# Fitting an antibody to a staphylococcal HTH domain

The surface this antibody covered ran from a helix, with a prominent tyrosine and several acidic side chains, onto neighboring strands bearing lysines. It belongs to an HTH domain-containing protein from Staphylococcus saprophyticus.

Target sequence: MEKPERLLYIYTRLLNGKTISKEALSQKLQVNIRTIQRDISDINNFIYEDHEWHGLEGKVIYDTTIEKHRLKIARYKF

Starting antibody Fv: VH: QVQLQQSGDDLVKPGASVKLSCKASGYDFTSDSMDWIKQRPGQGLEWIGRIRPSRGKIYYNEIFKGKATLTVDISSSTAYIQLSSLSSEDSAVYFCARLIPGDFGLDYWGQGTSVTVSS VL: DIQMTQSPASLSASVGETVTITCRTSGDILSYIAWYQQKQGKSPQLLVYNAQNLADGVPSRFSGSGSVTQYTLKISSLQPEDFGNYYCQHHYKRPSTFGGGTKVEIK

Folding the sequences together gives this model.
Amino acid sequence: MEKPERLLYIYTRLLNGKTISKEALSQKLQVNIRTIQRDISDINNFIYEDHEWHGLEGKVIYDTTIEKHRLKIARYKF
Amino acid sequence: QVQLQQSGDDLVKPGASVKLSCKASGYDFTSDSMDWIKQRPGQGLEWIGRIRPSRGKIYYNEIFKGKATLTVDISSSTAYIQLSSLSSEDSAVYFCARLIPGDFGLDYWGQGTSVTVSS
Amino acid sequence: DIQMTQSPASLSASVGETVTITCRTSGDILSYIAWYQQKQGKSPQLLVYNAQNLADGVPSRFSGSGSVTQYTLKISSLQPEDFGNYYCQHHYKRPSTFGGGTKVEIK
């Protein structure tokens, strides 16, 4: 799966309230874990730098309780 | 190898202006934000502002508006801060630092430029 | 503005001890926090970002934790090279602000 499709897959899951396991995605998508880490960082940069365009104030965080990444939403315009 | 090389120390007169430079190498200068940080002698760190070269966006700490002006020259991969109407309170070390894209920390810092405003 | 209250302002510890530095914030910063070490006369160096991620090249005796409004930097088995000043910083809302700093001295 190429990077554009991969980013959309991950971000859509997070927006729908689902969680991300880097390890499970690495195996499913046949990319190394560092590639998934980079994808999460790219998503966070989009959320942080362009929130006036997409209306979302939040962050993809690592939740130690579930040992997975999830999107924490502080505010959503609209 | 990421490096941020800042211009040499300056001794300046009250009321003058000074322009400090920060030359970046070892990464894509246009894609990453750069922050400027002030540290007065024996004091903590103050965030001055952030410039994002790729989008021309500049964010200032309100207390530095009118004092500091951030610019970049993409062709030379150099960021600048201009300090105007200098007074003794502007005597400090000024740092440039790169913001990690997406993970948000200042991972590489310049060596600092000391500005001394003579009385 | 988000205020960063860093404690303690100074501490003394022996080599091999474990020390803890705390930052409390005036509002939820969604783990947009970083920790820096600054040795006398030098530039700050990144230790931890995103509250818990260790920066490249930083020894594993450093660790970060916390969430929402309380964040902690822990130094396990303090070494002689660990003395200096430590700062927290948030990147959540503008302006970004630093904590007041913690001076760590060798006893």

Residues are numbered sequentially along each chain, not by an antibody scheme. All structures were computed, and each replacement's effect was inferred from the predicted interface rather than measured.

At the start, the heavy chain faced the helix around target Y48, while the light chain reached from Y48 across target E57, K59 and K72. Each variant was compared with the parent sequence, the best design up to that point.

## Variant 1

Heavy-chain R52→E + light-chain L30→V + S31→G was predicted to be deleterious. Heavy-chain R52 had formed a salt bridge with target E49, which glutamate would probably repel. Light-chain L30 had rested against target G58, K59, K72 and A74, and valine has less reach. The new complex could not be modelled reliably.

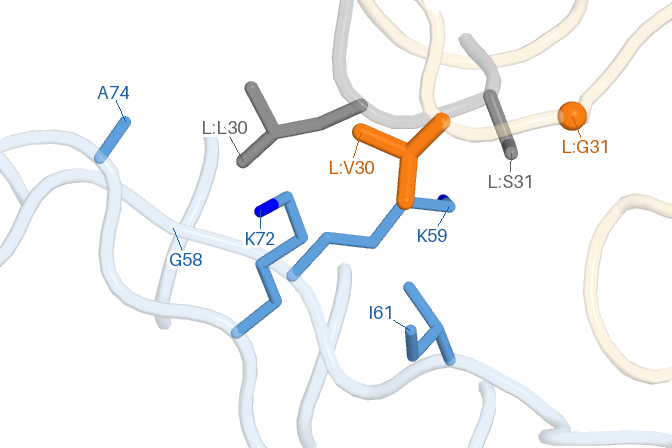
Light-chain L30→V + S31→G near target K59 and K72, with old side chains gray, new ones orange and target residues blue. Each close-up shows one of several predicted models, with close polar atoms joined by dashes; the text follows the consensus of the predictions, so the two can differ.

## Variant 2

Heavy-chain F104→V + light-chain N50→E + Y92→N was expected to hurt badly. Heavy-chain F104 had covered target N44 and Y48, while light-chain N50 and Y92 hydrogen-bonded to target K59 and E57. No dependable arrangement emerged, perhaps because losing two rings removed too much surface.

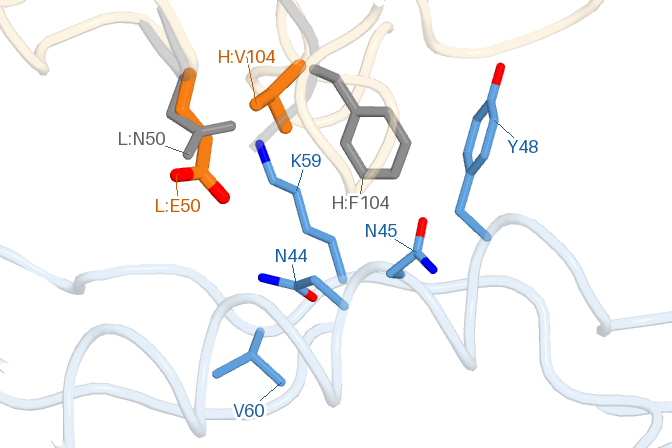
Light-chain N50→E + heavy-chain F104→V, overlaid on the parent's pose near target N44, Y48 and K59.

## Variant 3

Heavy-chain R52→K + light-chain S31→D + Y32→F + K93→R was predicted to be beneficial, and became the parent sequence. Light-chain R93 formed a salt bridge with target E57, which lysine had only grazed. Light-chain D31 kept the backbone hydrogen bond to target K59 and added contact with I61.

These gains may have outweighed two losses. Heavy-chain K52 gave up the salt bridge to target E49. Light-chain F32 still lay against target Y48 and K59 but, lacking a hydroxyl, no longer bonded to the G58 backbone.

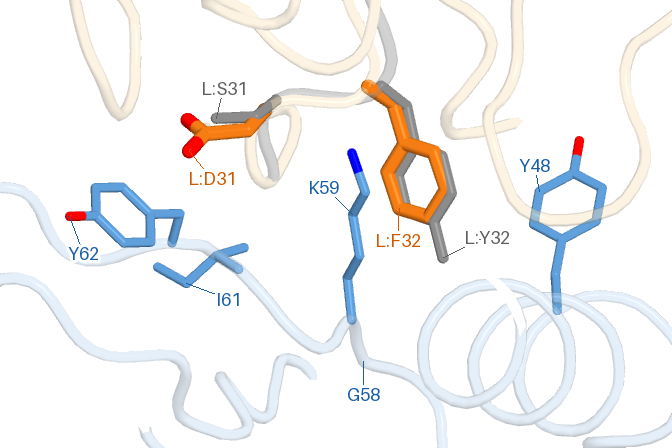
Light-chain Y32→F + S31→D beside target Y48, G58, K59 and I61.

## Variant 4

Heavy-chain P101→A + G102→Y + light-chain D28→P + Y92→W was predicted to be strongly deleterious, and its placement was uncertain. The light chain lost the groups that had bonded to target K72 and E57. Heavy-chain G102 had skimmed target S41, N44 and N45, where tyrosine may not fit.

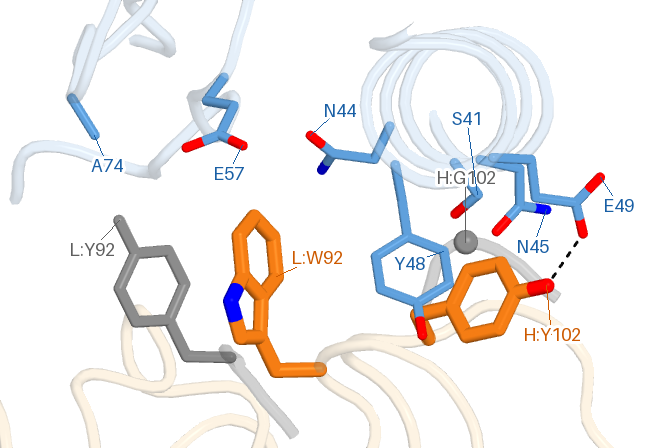
Heavy-chain G102→Y + light-chain Y92→W with target S41, N45 and E57.

## Variant 5

Combining heavy-chain R50→T + F104→I + light-chain F32→I + Y92→F was expected to hurt greatly. Target Y48 had been held by a hydrogen bond from heavy-chain R50 and by both phenylalanines. Changing all three, and removing the hydroxyl near target E57, may explain why no convincing complex appeared.

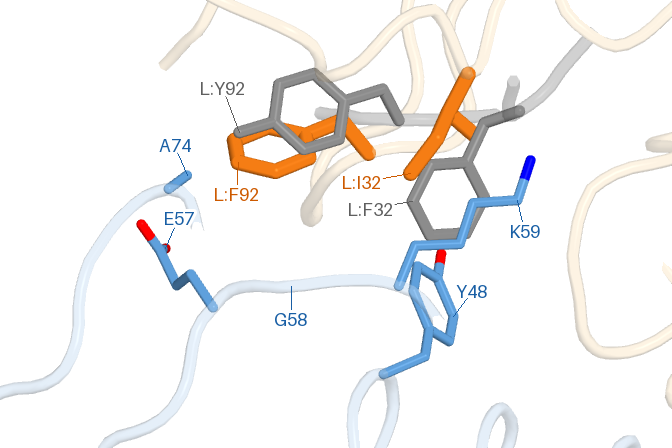
Light-chain Y92→F + F32→I near target Y48, E57 and K59.

## Variant 6

Heavy-chain P101→V + light-chain L30→F + D31→E + Q52→I was predicted to be deleterious. The antibody shifted: heavy-chain V101 settled against target I40, S41 and N44, and the heavy chain gained salt bridges to target R38 and E49. Light-chain E31 took over the bridge to target K72 from D28. However, the light chain's position 52 left target Y62, and heavy-chain K57 and D103 lost their bonds to target E52 and S41. The new contacts apparently did not compensate.

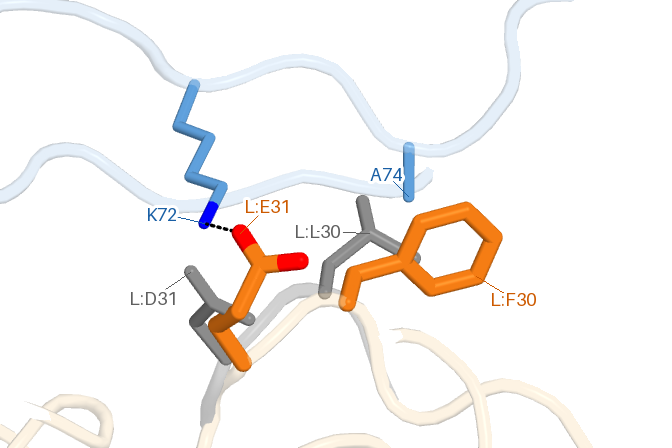
Light-chain L30→F + D31→E near target K72 and A74, with the old binder overlaid on the new pose.

## Variant 7

Light-chain L30→N + D31→E + Q52→E was expected to hurt severely, and gave no trustworthy geometry. Polar asparagine probably suited leucine's niche by target G58 and A74 poorly, while the glutamates altered residues that had leaned on target I61 and Y62.

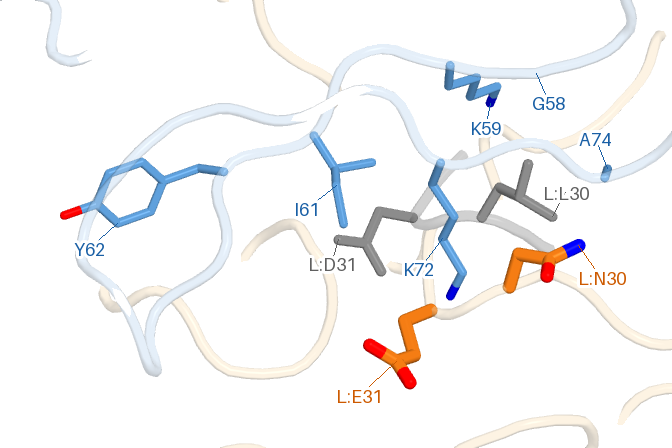
Light-chain L30→N + D31→E beside target K59, I61 and A74.

## Variant 8

Heavy-chain P101→K + G102→Q + light-chain D31→F was predicted to be highly deleterious. Each new residue found partners: lysine bridged to target D42, glutamine met N45 and Y48, and phenylalanine lay against K59 and I61. But heavy-chain R50 lost its hydrogen bond to target Y48, heavy-chain K57 its bridge to E52, and heavy-chain F104 its contact with N44. Local gains seemed to cost established contacts.

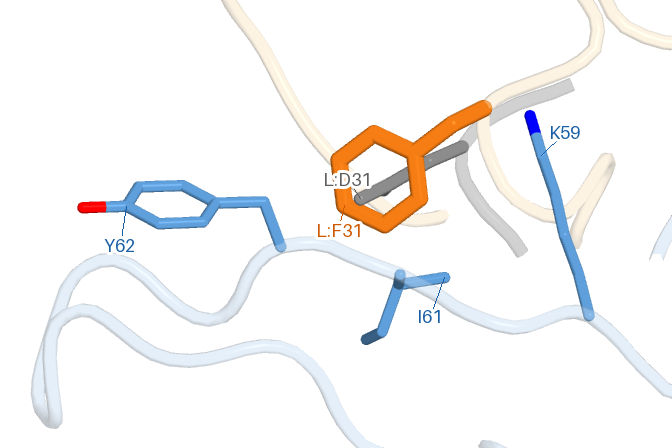
Light-chain D31→F with target K59, I61 and Y62.

## Variant 9

With heavy-chain D103→P + light-chain F32→W + R93→W, the prediction was strongly deleterious. The side chains that had bonded to target S41 and E57 were gone, and a larger ring may have crowded target Y48, though the structure was too uncertain to tell.

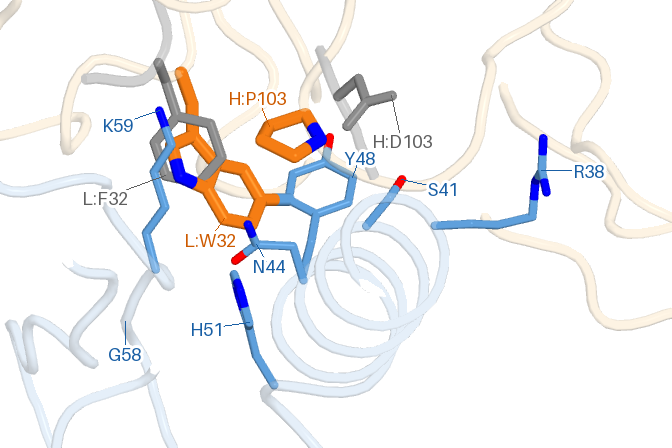
Light-chain F32→W + heavy-chain D103→P near target S41, Y48 and K59.

## Variant 10

Heavy-chain K52→R + S54→N + light-chain F32→Y was expected to help, and all three replacements entered the parent sequence. Two were reversions: heavy-chain R52 regained its salt bridge to target E49, and light-chain Y32 its hydrogen bond to the target G58 backbone. Light-chain L30 slipped off target K59. The restored bonds plausibly contributed, although heavy-chain N54, which made no lasting contact, could have acted indirectly.

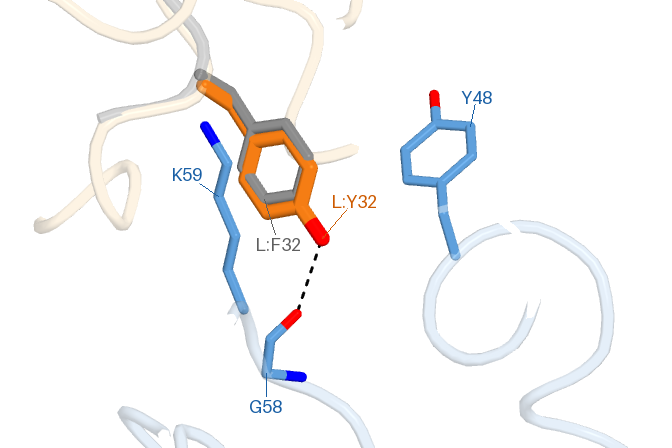
Light-chain F32→Y beside target Y48, G58 and K59.

## Variant 11

Heavy-chain R52→A + G102→R + light-chain Y92→N was predicted to be very deleterious. It removed the arginine paired with target E49 and the ring against target E57, and added bulk where glycine had skirted the helix. Any of these could explain the lack of a clear binding mode.

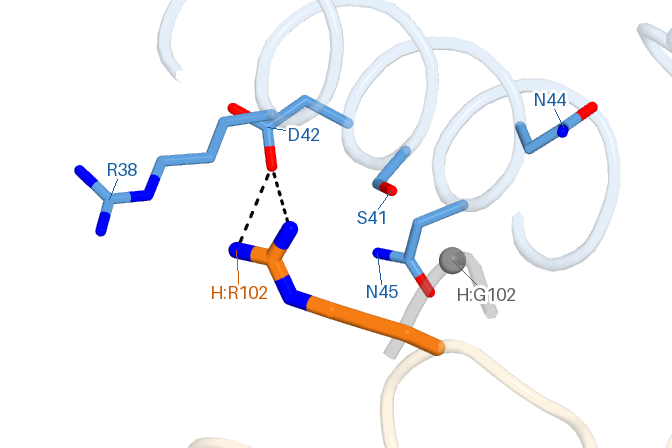
Heavy-chain G102→R near target S41, D42 and N45.

## Variant 12

Heavy-chain G102→R + light-chain L30→Y + Y32→E was expected to hurt substantially, with the new contacts unresolved. Two positions grew larger, and glutamate was probably a poor substitute for the ring against target Y48, even with positively charged K59 nearby.

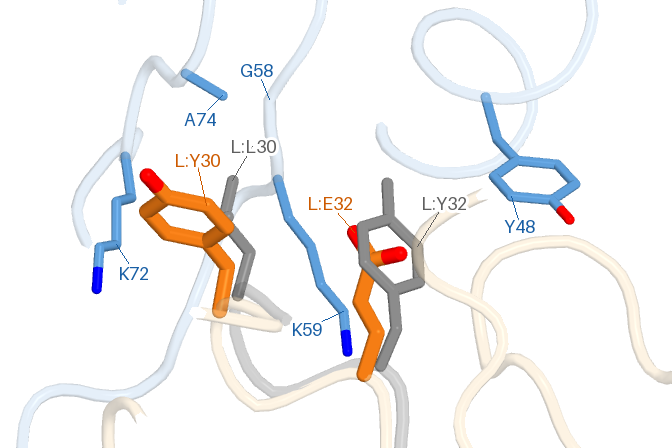
Light-chain L30→Y + Y32→E, overlaid on the parent's pose near target Y48, K59 and K72.

## Variant 13

For heavy-chain D103→A + light-chain Y32→I + Y92→L + R94→Y, a large deleterious effect was predicted. The first three removed hydrogen-bond partners of target S41, G58 and E57, whereas light-chain R94 had only brushed Y48. The antibody found no definite placement, perhaps because branched side chains could not stand in for flat rings.

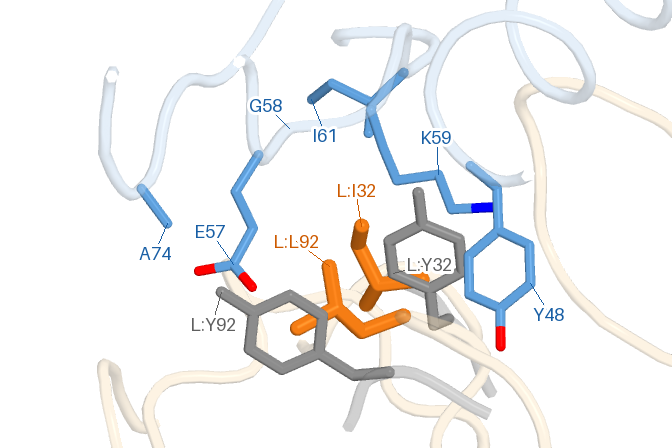
Light-chain Y32→I + Y92→L with target Y48, E57 and G58.

## Variant 14

Heavy-chain R55→I + G102→F + light-chain L30→H + Y32→Q was expected to hurt considerably. Isoleucine could not keep heavy-chain R55's salt bridge to target D50. Possible crowding at the helix and more polar side chains facing the strands may also have left the complex ill-defined.

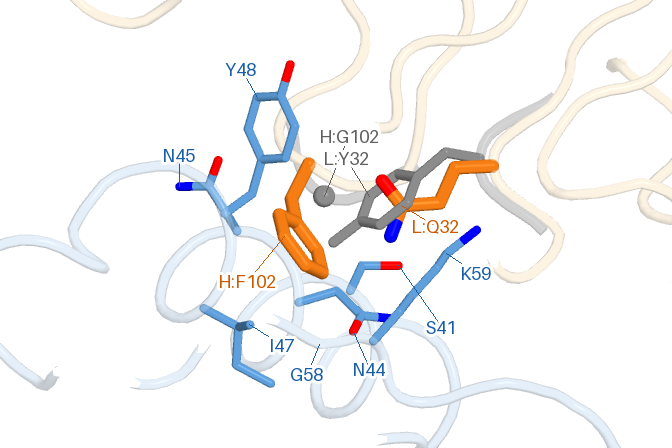
Heavy-chain G102→F + light-chain Y32→Q, overlaid on the parent's pose near target N44, Y48 and K59.

## Variant 15

Heavy-chain G102→T + F104→M + light-chain Y32→S was predicted to be sharply deleterious. Both replaced rings had pressed against target Y48 and K59. Flexible methionine and small serine probably could not reproduce that surface, though no reliable model confirmed this.

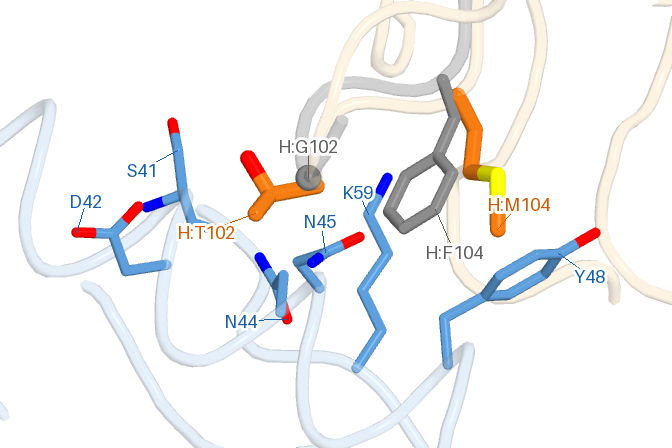
Heavy-chain G102→T + F104→M, overlaid on the parent's pose near target N44, N45 and Y48.

## Variant 16

Heavy-chain R52→H + light-chain L30→F + Y32→T + Q52→L was expected to hurt a great deal, and its orientation remained doubtful. Histidine, shorter and mostly uncharged, was unlikely to preserve the bridge to target E49. The light-chain replacements reshaped surfaces that had met target A74, Y48 and Y62.

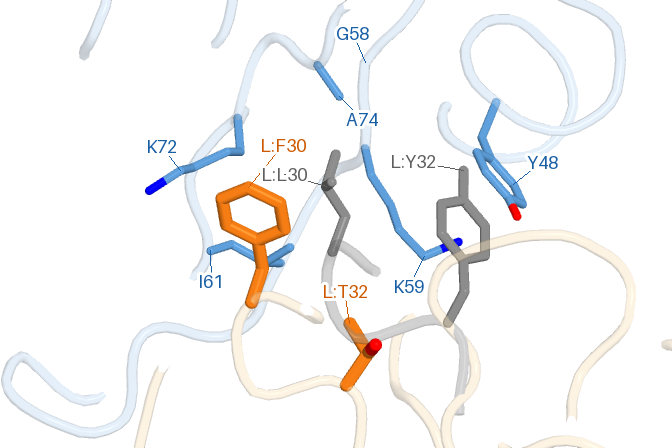
Light-chain L30→F + Y32→T beside target Y48, K59 and A74.

## Variant 17

Heavy-chain G102→A + D103→E + light-chain Y32→F was predicted to be strongly deleterious, with no credible complex to inspect. Phenylalanine had been accommodated in variant 3, so suspicion fell on the heavy-chain loop. It may need glycine's flexibility, or aspartate's exact reach to target S41.

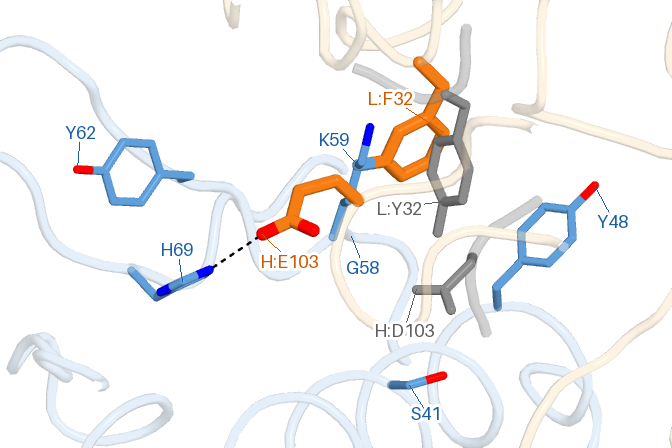
Light-chain Y32→F + heavy-chain D103→E near target S41, Y48 and G58.

## Variant 18

Heavy-chain R52→K + L99→F + light-chain Y32→F was predicted to be beneficial and was kept. Heavy-chain F99 reached target Y48, whereas leucine had made no consistent contact, and light-chain L30 returned to target K59. The bonds to target E49 and G58 disappeared again. The added ring against Y48 was a plausible source of the gain, but was never tested alone.

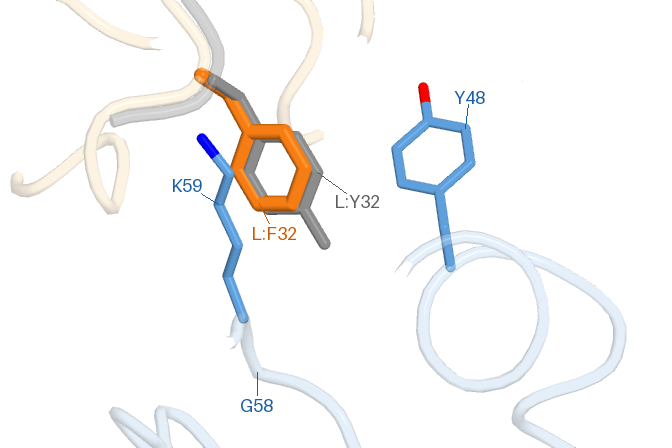
Light-chain Y32→F with target Y48, G58 and K59.

## What this target wants from a binder

Variant 18 was the best overall, with a confidently modelled interface predicted to be far better than the starting one. It carried heavy-chain R52→K + S54→N + L99→F and light-chain S31→D + Y32→F + K93→R.

Final sequence: VH: QVQLQQSGDDLVKPGASVKLSCKASGYDFTSDSMDWIKQRPGQGLEWIGRIKPNRGKIYYNEIFKGKATLTVDISSSTAYIQLSSLSSEDSAVYFCARFIPGDFGLDYWGQGTSVTVSS VL: DIQMTQSPASLSASVGETVTITCRTSGDILDFIAWYQQKQGKSPQLLVYNAQNLADGVPSRFSGSGSVTQYTLKISSLQPEDFGNYYCQHHYRRPSTFGGGTKVEIK

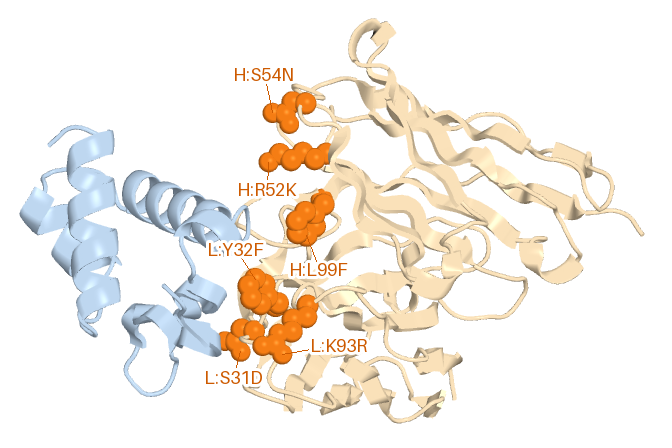
The final complex, with the target pale blue, the binder pale orange and side chains that differ from the start as orange spheres.

The predictions favor surrounding target Y48 with aromatic rings: heavy-chain F99 and F104, and phenylalanine or tyrosine at light-chain 32. Hydrogen bonds from heavy-chain R50 and light-chain H91 complete that core. Along the helix, they favor keeping heavy-chain G102, with D103 bonded to target S41.

On the strands, they favor light-chain L30 for nonpolar contact, D31 against target I61, and N50 bonded to target K59. Charges are matched by light-chain D28 opposite target K72, and by light-chain R93, alongside Y92, opposite target E57. The salt bridge to target E49 appeared dispensable.

They disfavor adding a side chain at heavy-chain 102, trading interface rings for nonaromatic residues, and gaining new contacts at the expense of existing ones. Because replacements always came in groups, these preferences for single positions remain inferences.